User: The target is a DUF6924 domain-containing protein from Nocardia.

Target sequence: MKRELPEGETLLLRTDFSDDDAWRATLDAVNRSYDLDELDLMYGLTVVDDPAFRAVTTADLEDLLGSQYYLFIVDERTIRDPERPLLAVDNSDHGDSGTELPTFRILPREIASVEVNLSLGNMDFEEFAAATDPDGVFRGHPR

Starting binder: MSIEEQFIEVLVRRLKTQEEKEALLDALQRNGYKGSPEAREIEEAIDGGASPREVAELFVAFIHPRLLRVAIIEALA

The predicted pose of the binder on its target:
Amino acid sequence: MKRELPEGETLLLRTDFSDDDAWRATLDAVNRSYDLDELDLMYGLTVVDDPAFRAVTTADLEDLLGSQYYLFIVDERTIRDPERPLLAVDNSDHGDSGTELPTFRILPREIASVEVNLSLGNMDFEEFAAATDPDGVFRGHPR
Amino acid sequence: MSIEEQFIEVLVRRLKTQEEKEALLDALQRNGYKGSPEAREIEEAIDGGASPREVAELFVAFIHPRLLRVAIIEALA
Repeated sequence: MKRELPEGETLLLRTDFSDDDAWRATLDAVNRSYDLDELDLMYGLTVVDDPAFRAVTTADLEDLLGSQYYLFIVDERTIRDPERPLLAVDNSDHGDSGTELPTFRILPREIASVEVNLSLGNMDFEEFAAATDPDGVFRGHPR
Repeated sequence: MSIEEQFIEVLVRRLKTQEEKEALLDALQRNGYKGSPEAREIEEAIDGGASPREVAELFVAFIHPRLLRVAIIEALA
């Protein structure tokens, strides 16, 4: 009945439930962005796979987010688009009244890099948002 | 064995050539270390012919393990 997000680590939130295979493919690609065979796999995302969050928008999230400074969403565009672009959402200002949460799109292979840099405070959300391609998708920093 | 020792063993095996050492440094620079004193010290050691173990120890000493993992994946995987 009541939707609550877990506290703690950075979230990966599922909001589209129309295609479980595309969801699993997306999650696998995100997991691979953390993979290094010689070391035990650890990544800092808490996966929220709960139908109670079906079709939740960034506007809905302003009331649901507690201590999270940012999160990643797997939504309809992630599922529909073969590149699986996730939505990165900034909550560092905790949803000031009348202000939309900043976002950018990100490919699964870039998740670990962005997550670690944001979590350590090594780079800022707007640095990645400014480095997106013209279509708003972050595909890595220019060479 | 400690996480630091595990990273050193991985890097000693993976940083055998000048090109591999430089690739990891480049990845680190793309991950927020461009122009940093840490990156400069590592670059000087690489340019000076530091061994794989010497270079590995610098990376492990300067770089948070979570970020180093990401840089290794980007550069050497």

Reply: Every structure and change in binding described here is predicted, not measured.

User: The first step gives the binder methionine in place of His64, which touches target Leu120, and tryptophan in place of Val70, which sits against target Ala112, Ser113 and Val116. Is it predicted to attach better?

Reply: No, it is predicted to attach far less well, with no reliable pose. Tryptophan may be too bulky for that helical surface, though either mutation could be responsible.

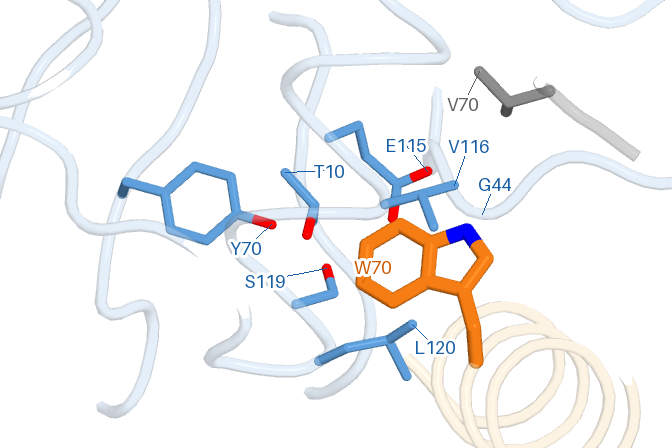
Tryptophan (orange) in place of Val70 (gray), overlaid on the earlier pose, with target Glu115, Val116, Ser119 and Leu120 (blue). The close-ups each come from a single predicted structure, whose polar contacts are dashed; only those that persist from model to model count as bonds in the text.

User: Is weaker binding expected with glycine in place of Arg14, which salt-bridges target Glu38, and arginine in place of His64, beside target Leu120?

Reply: Yes, far weaker binding is predicted, and the binder cannot be placed confidently. Glycine may loosen its first helix, while arginine would bring charge to a nonpolar contact.

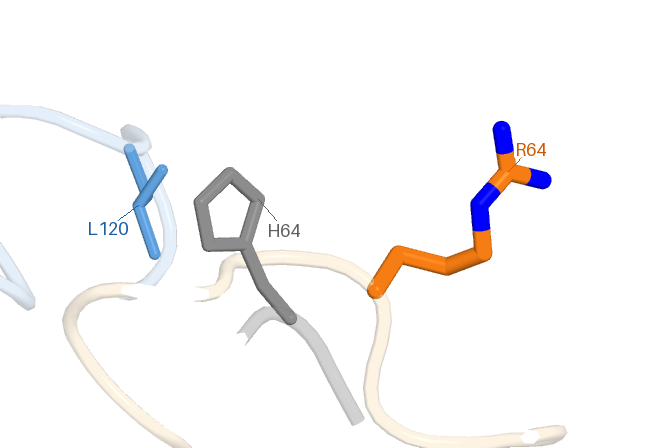
Arginine in place of His64, overlaid on the earlier pose, with target Leu120.

User: Next come proline in place of Phe7, alanine in place of Arg14 and arginine in place of Ile73. The originals contact target Leu39, Glu38 and Tyr34 through Leu36, respectively. Is this likely to hurt?

Reply: Yes, it is predicted to hurt. Binder Pro7 and Ala14 make no lasting contact, while Arg73 meets target Ser33 and hydrogen-bonds to the target's Arg32 backbone. Proline within a helix and lost nonpolar packing are plausible causes.

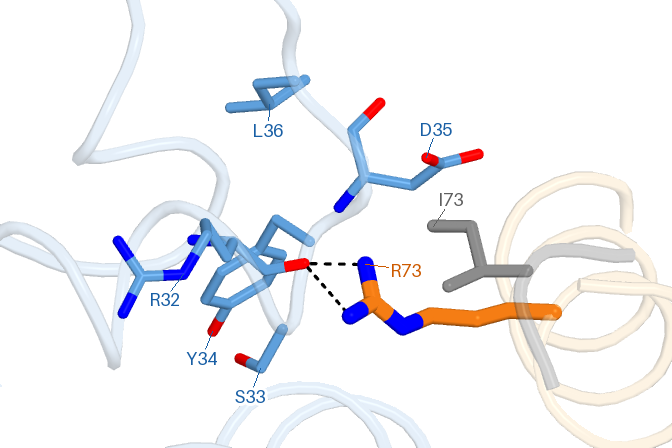
Arginine in place of Ile73, with target Arg32 through Leu36.

User: Is complex formation favored by tyrosine in place of Arg13, which grazes target Glu38, and lysine in place of Leu67, which rests on target Val116?

Reply: It is strongly disfavored in the prediction, and no dependable pose emerges. Burying lysine's charge against a hydrophobic surface may be the cost.

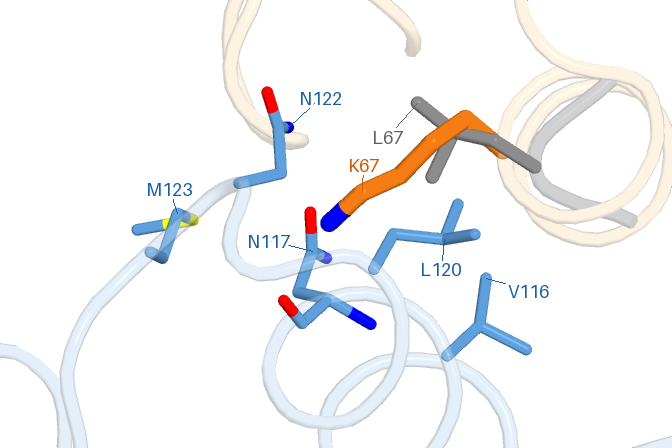
Lysine in place of Leu67, overlaid on the earlier pose, with target Val116, Asn117 and Leu120.

User: Binder Tyr33 brushes target Asn122, Arg69 contacts the target's Tyr34 backbone and Leu36, and Ile73 covers target Tyr34 through Leu36. Does modelled attachment improve with phenylalanine in place of both Tyr33 and Arg69, and leucine in place of Ile73?

Reply: No, predicted attachment is weaker and the pose uncertain. Phenylalanine cannot supply arginine's hydrogen bond to the target backbone, which may contribute.

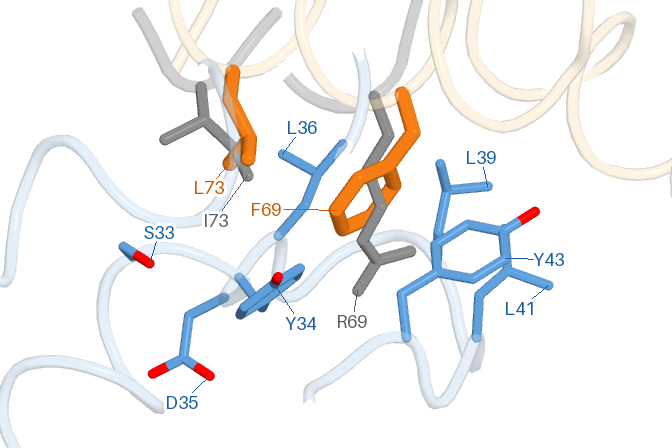
Phenylalanine in place of Arg69 and leucine in place of Ile73, with target Tyr34, Asp35 and Leu36.

User: Is weaker binding predicted with isoleucine in place of Gln6, which touches target Leu39, and phenylalanine in place of His64, which touches target Leu120?

Reply: Yes, much weaker binding is expected, with no trustworthy pose to explain it. All three His64 replacements fare badly, though none comes alone.

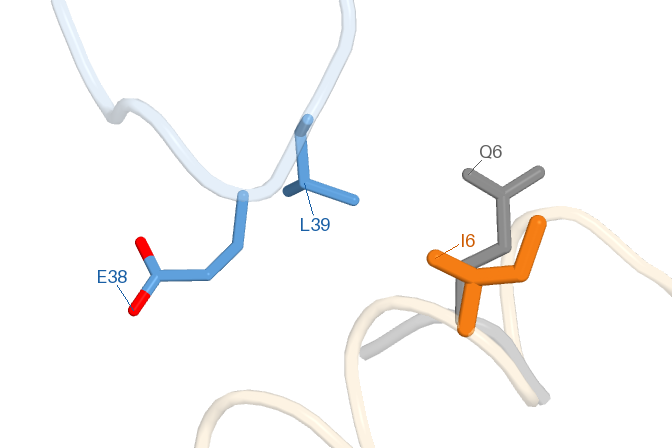
Isoleucine in place of Gln6, overlaid on the earlier pose, with target Glu38 and Leu39.

User: Is the interaction likely to suffer with glutamate in place of Ile3 and arginine in place of Ala77? Neither original holds a target contact.

Reply: No, the pair is predicted to help, and this becomes the parent sequence. Binder Glu3 grazes target Leu41, and Arg77 salt-bridges target Glu110 despite the target's positive Arg109 nearby. The bridge may contribute, but its effect is not isolated.

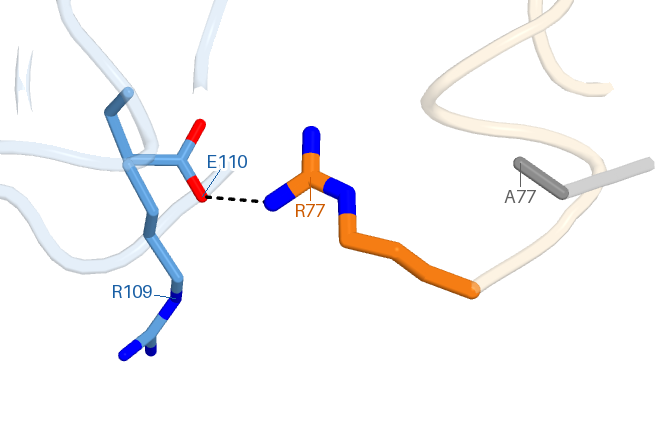
Arginine in place of Ala77, with the old binder overlaid on the new pose, near target Arg109 and Glu110.

User: Binder Arg30 contacts target His141, Gly32 skims target Asn122 and Met123, and Val70 meets target Ala112, Ser113 and Val116. Is the complex favored by tyrosine in place of Arg30, isoleucine in place of Gly32 and serine in place of Val70?

Reply: It is predicted to be disfavored. The pose shifts: Tyr30 meets target Asn122, Ile32 disengages, and Ser70 lies against target Val116 and Leu120, hydrogen-bonding to Ser119. Binder Asn31 loses its hydrogen bonds to target Ser113 and Asn117. Valine may help hold the binder in register.

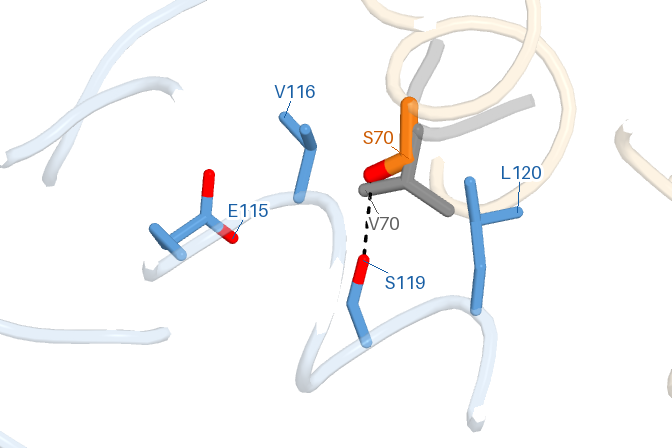
Serine in place of Val70, with the old binder overlaid on the new pose, near target Val116, Ser119 and Leu120.

User: Is the binder predicted to attach better with phenylalanine in place of Glu3, serine in place of Arg14 and valine in place of Gly32? Arg14 bridges to target Glu38, while Glu3 brushes target Leu41 and Gly32 target Asn122 and Met123.

Reply: No, modelled attachment is far weaker. Phe3 reaches target Met42 and Val32 presses on target Asn122, but Ser14 disengages and binder Asn31 loses its bond to target Ser113. Both Gly32 replacements accompany that loss, suggesting the loop benefits from glycine's flexibility.

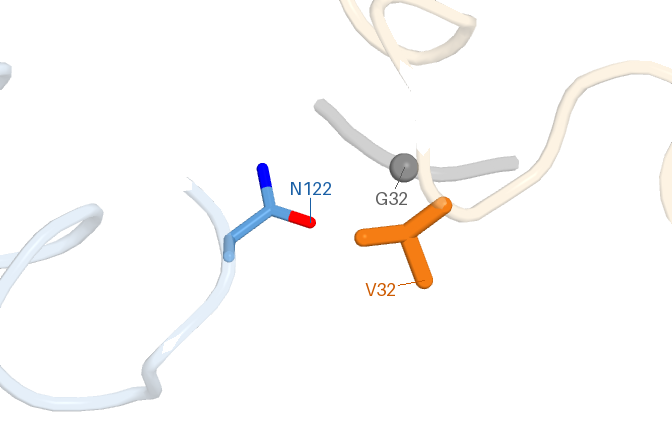
Valine in place of Gly32, with the old binder overlaid on the new pose, near target Asn122.

User: Would weaker binding be expected with methionine in place of Arg30, which has packing and a backbone hydrogen bond with target His141, and lysine in place of Arg77, which pairs with target Glu110?

Reply: Yes, weaker binding is predicted. Lysine keeps the salt bridge and methionine the packing, but the hydrogen bond disappears and binder Glu74 nears the like-charged target Glu110. Either change might matter.

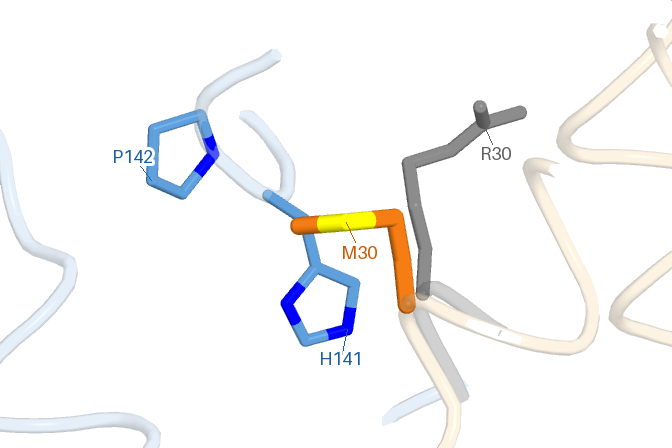
Methionine in place of Arg30, with target His141 and Pro142.

User: Are aspartate in place of Arg14 and glutamine in place of Arg77 likely to hurt? The arginines pair with target Glu38 and Glu110, respectively.

Reply: Yes, the predicted interaction suffers. Both bridges vanish, although Gln77 finds target Leu36. Aspartate may also be repelled by the target's acidic loop.

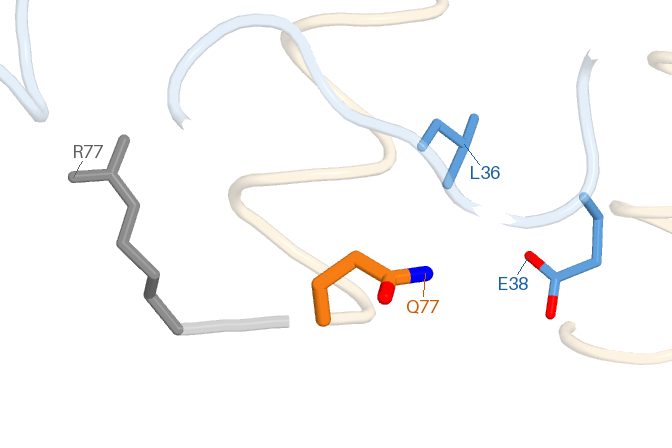
Glutamine in place of Arg77, with the old binder overlaid on the new pose, near target Leu36 and Glu38.

User: Is complex formation favored by lysine in place of Arg66, which salt-bridges target Glu115 and touches Val116, and threonine in place of Ile73, which covers target Tyr34 through Leu36?

Reply: It is computed to be strongly disfavored, without a reliable pose. Lysine lacks arginine's broad charged group and threonine offers less nonpolar surface, so either could undermine the fit.

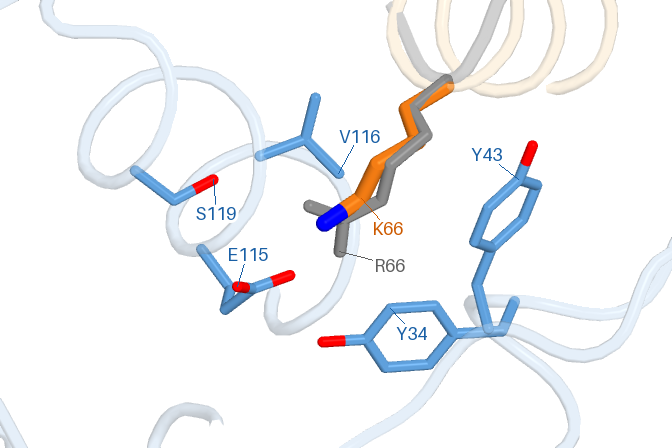
Lysine in place of Arg66, with target Glu115, Val116 and Ser119.

User: Take methionine in place of Arg14, isoleucine in place of Leu67 and glutamine in place of Arg69. The originals contact target Glu38, Val116 and the Tyr34 to Leu41 stretch, respectively. Does computed attachment improve?

Reply: No, it is predicted to be about as before, so the parent sequence stays. Met14 disengages, Ile67 touches target Val116 and Leu120, and Gln69 keeps the bond to the target's Tyr34 backbone while meeting Leu41 and Tyr43. The Arg14 bridge appears dispensable here, or its loss is offset.

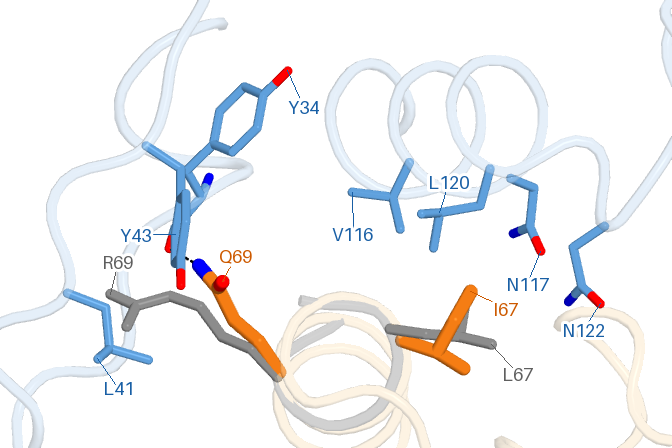
Glutamine in place of Arg69 and isoleucine in place of Leu67, with target Tyr34, Leu41, Val116 and Leu120.

User: Is weaker binding predicted with leucine in place of Phe7, which rests on target Leu39, and arginine in place of Gln18, which has no stable target contact?

Reply: No, better binding is expected, and both mutations join the parent sequence. Leu7 still meets target Leu39, Arg18 stays unengaged, and binder Glu3 and Arg69 gain contacts with target Tyr43. The smaller leucine might let that target loop settle closer.

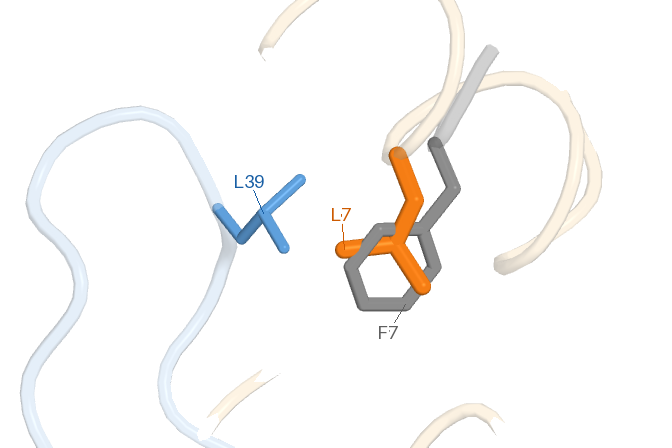
Leucine in place of Phe7, with target Leu39.

User: Is harm likely from lysine in place of Gln29, which holds no target contact, and histidine in place of Arg69, which touches target Leu39 and Tyr43 and bonds to the Asp40 backbone?

Reply: No, the predicted interaction stays about the same, and neither is kept. Lys29 remains unengaged. His69 bonds to the target's Tyr34 backbone and touches Leu36, Leu39 and Tyr43, apparently an even exchange.

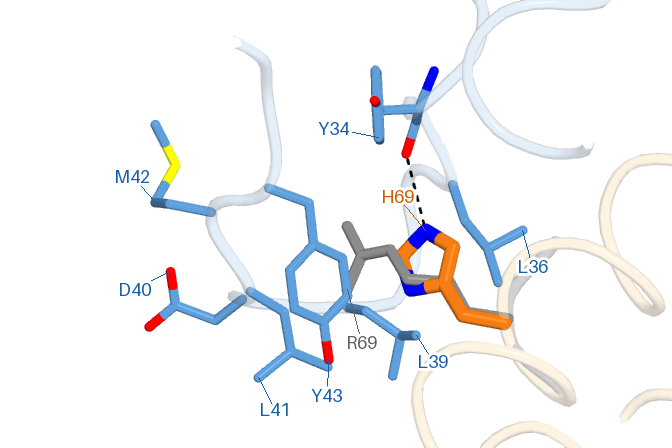
Histidine in place of Arg69, with target Tyr34, Leu36, Leu39 and Tyr43.

User: Is the complex favored or disfavored by methionine in place of Lys21 and leucine in place of Ala71? Neither original steadily touches the target.

Reply: Neither; predicted formation is essentially unaffected, and the parent sequence stands. Both new residues stay off the interface. Binder Arg77 loses its bridge to target Glu110, suggesting that contact is not essential.

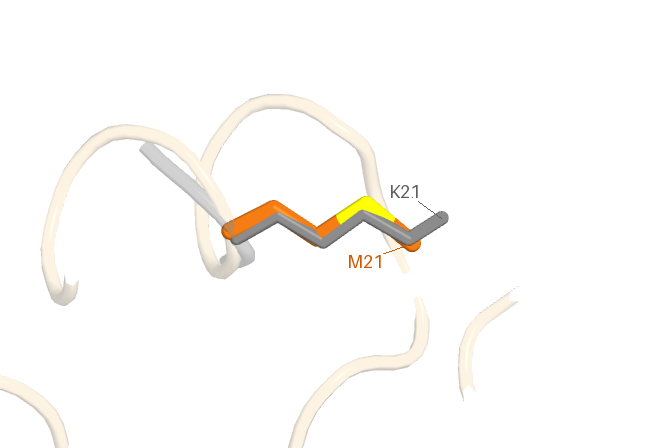
Methionine in place of Lys21, with no target residue close enough to draw.

User: Does modelled attachment improve with isoleucine in place of Leu11, histidine in place of Arg69 and leucine in place of Ala71? Only Arg69 engages the target, at Leu39, Asp40 and Tyr43.

Reply: Yes, predicted attachment improves, making this the parent sequence. His69 bonds to the target's Tyr34 backbone and touches Leu36 and Leu41. Binder Val10 gains target Leu36, Arg13 and Arg14 bridge to target Asp37, and Leu7 leaves target Leu39. Ile11 and Leu71 make no lasting target contact but may adjust helix packing. Histidine and leucine each appear in a neutral step, pointing to Ile11 or the combination.

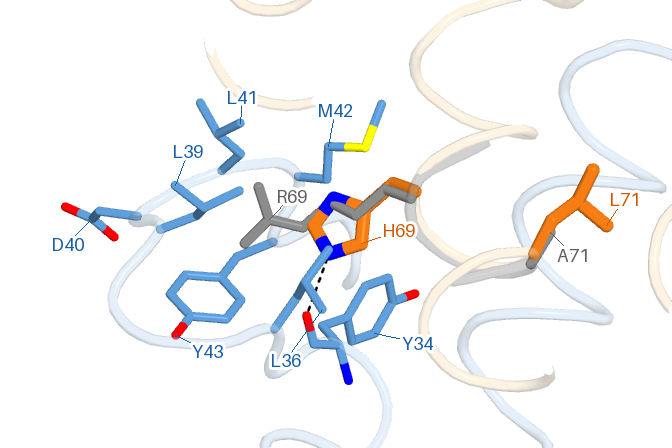
Histidine in place of Arg69 and leucine in place of Ala71, with target Tyr34, Leu36 and Leu41.

User: Would weaker binding be expected with glutamine in place of Leu67, against target Val116, and glutamate in place of Arg77, which bonds to target Glu110 and the Arg109 backbone?

Reply: Yes, weaker binding is predicted. Gln67 still touches target Val116 and Glu77 pairs with target Arg143, but both bridges to target Asp37 disappear. A polar amide probably suits valine less well than leucine does.

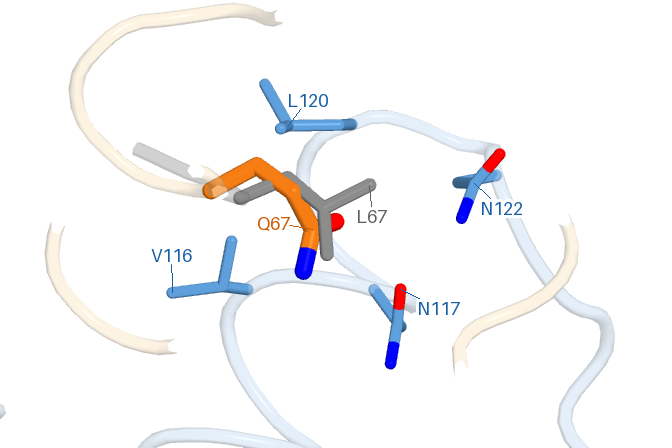
Glutamine in place of Leu67, with target Val116, Asn117 and Leu120.

User: Is harm likely from isoleucine in place of Leu67, against target Val116, and phenylalanine in place of Leu76, which grazes target Leu36?

Reply: Yes, severe harm is predicted. Ile67 spreads across target Val116, Asn117, Leu120 and Asn122, but Phe76 disengages and the bridges to target Asp37 are lost. Ile67 appears earlier in a neutral step, so phenylalanine or the changed background may be responsible.

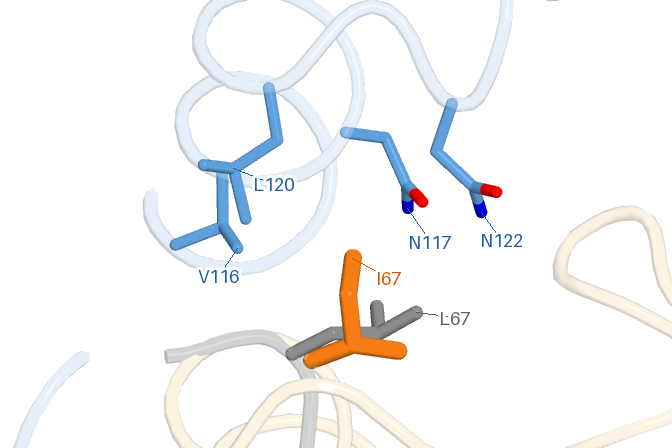
Isoleucine in place of Leu67, with target Val116, Asn117, Leu120 and Asn122.

User: Which design is best overall, and what does this target want?

Reply: The best carries Glu3, Leu7, Ile11, Arg18, His69, Leu71 and Arg77, and is predicted to bind far better than the start, with a confidently modelled interface.

Final binder: MSEEEQLIEVIVRRLKTREEKEALLDALQRNGYKGSPEAREIEEAIDGGASPREVAELFVAFIHPRLLHVLIIEALR

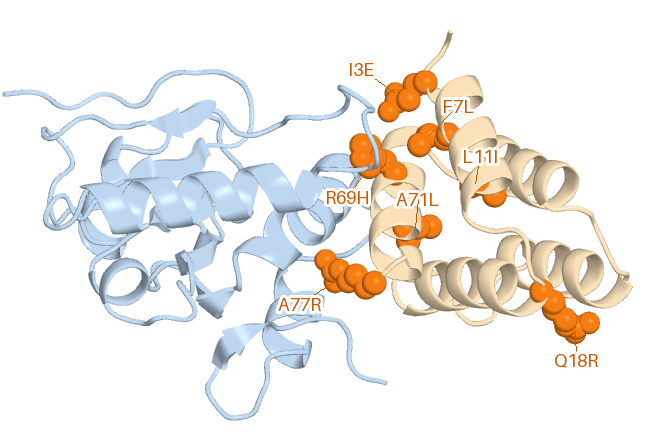
The final complex, with the target pale blue, the binder pale orange and side chains differing from the start as orange spheres.

The predictions favor a compact nonpolar center: binder Leu67 and Val70 against target Val116, and binder Val10, Ile72 and Ile73 around target Leu36. Binder position 69 suits a hydrogen-bond donor that reaches the target's Tyr34 backbone, while Asn31 bonds to target Asn117, Asn122 and His141. Around these, binder arginines meet target acids: Arg13 and Arg14 at Asp37, Arg66 at Glu115, and Arg77 at Glu110.

Because mutations come in groups, individual lessons are tentative. In the binder, the predictions favor keeping Arg30, Gly32, His64, Arg66 and Ile73, and avoiding bulky or polar residues at 70, polar ones at 67, acids at 14 or 77, and proline or glycine within the first helix.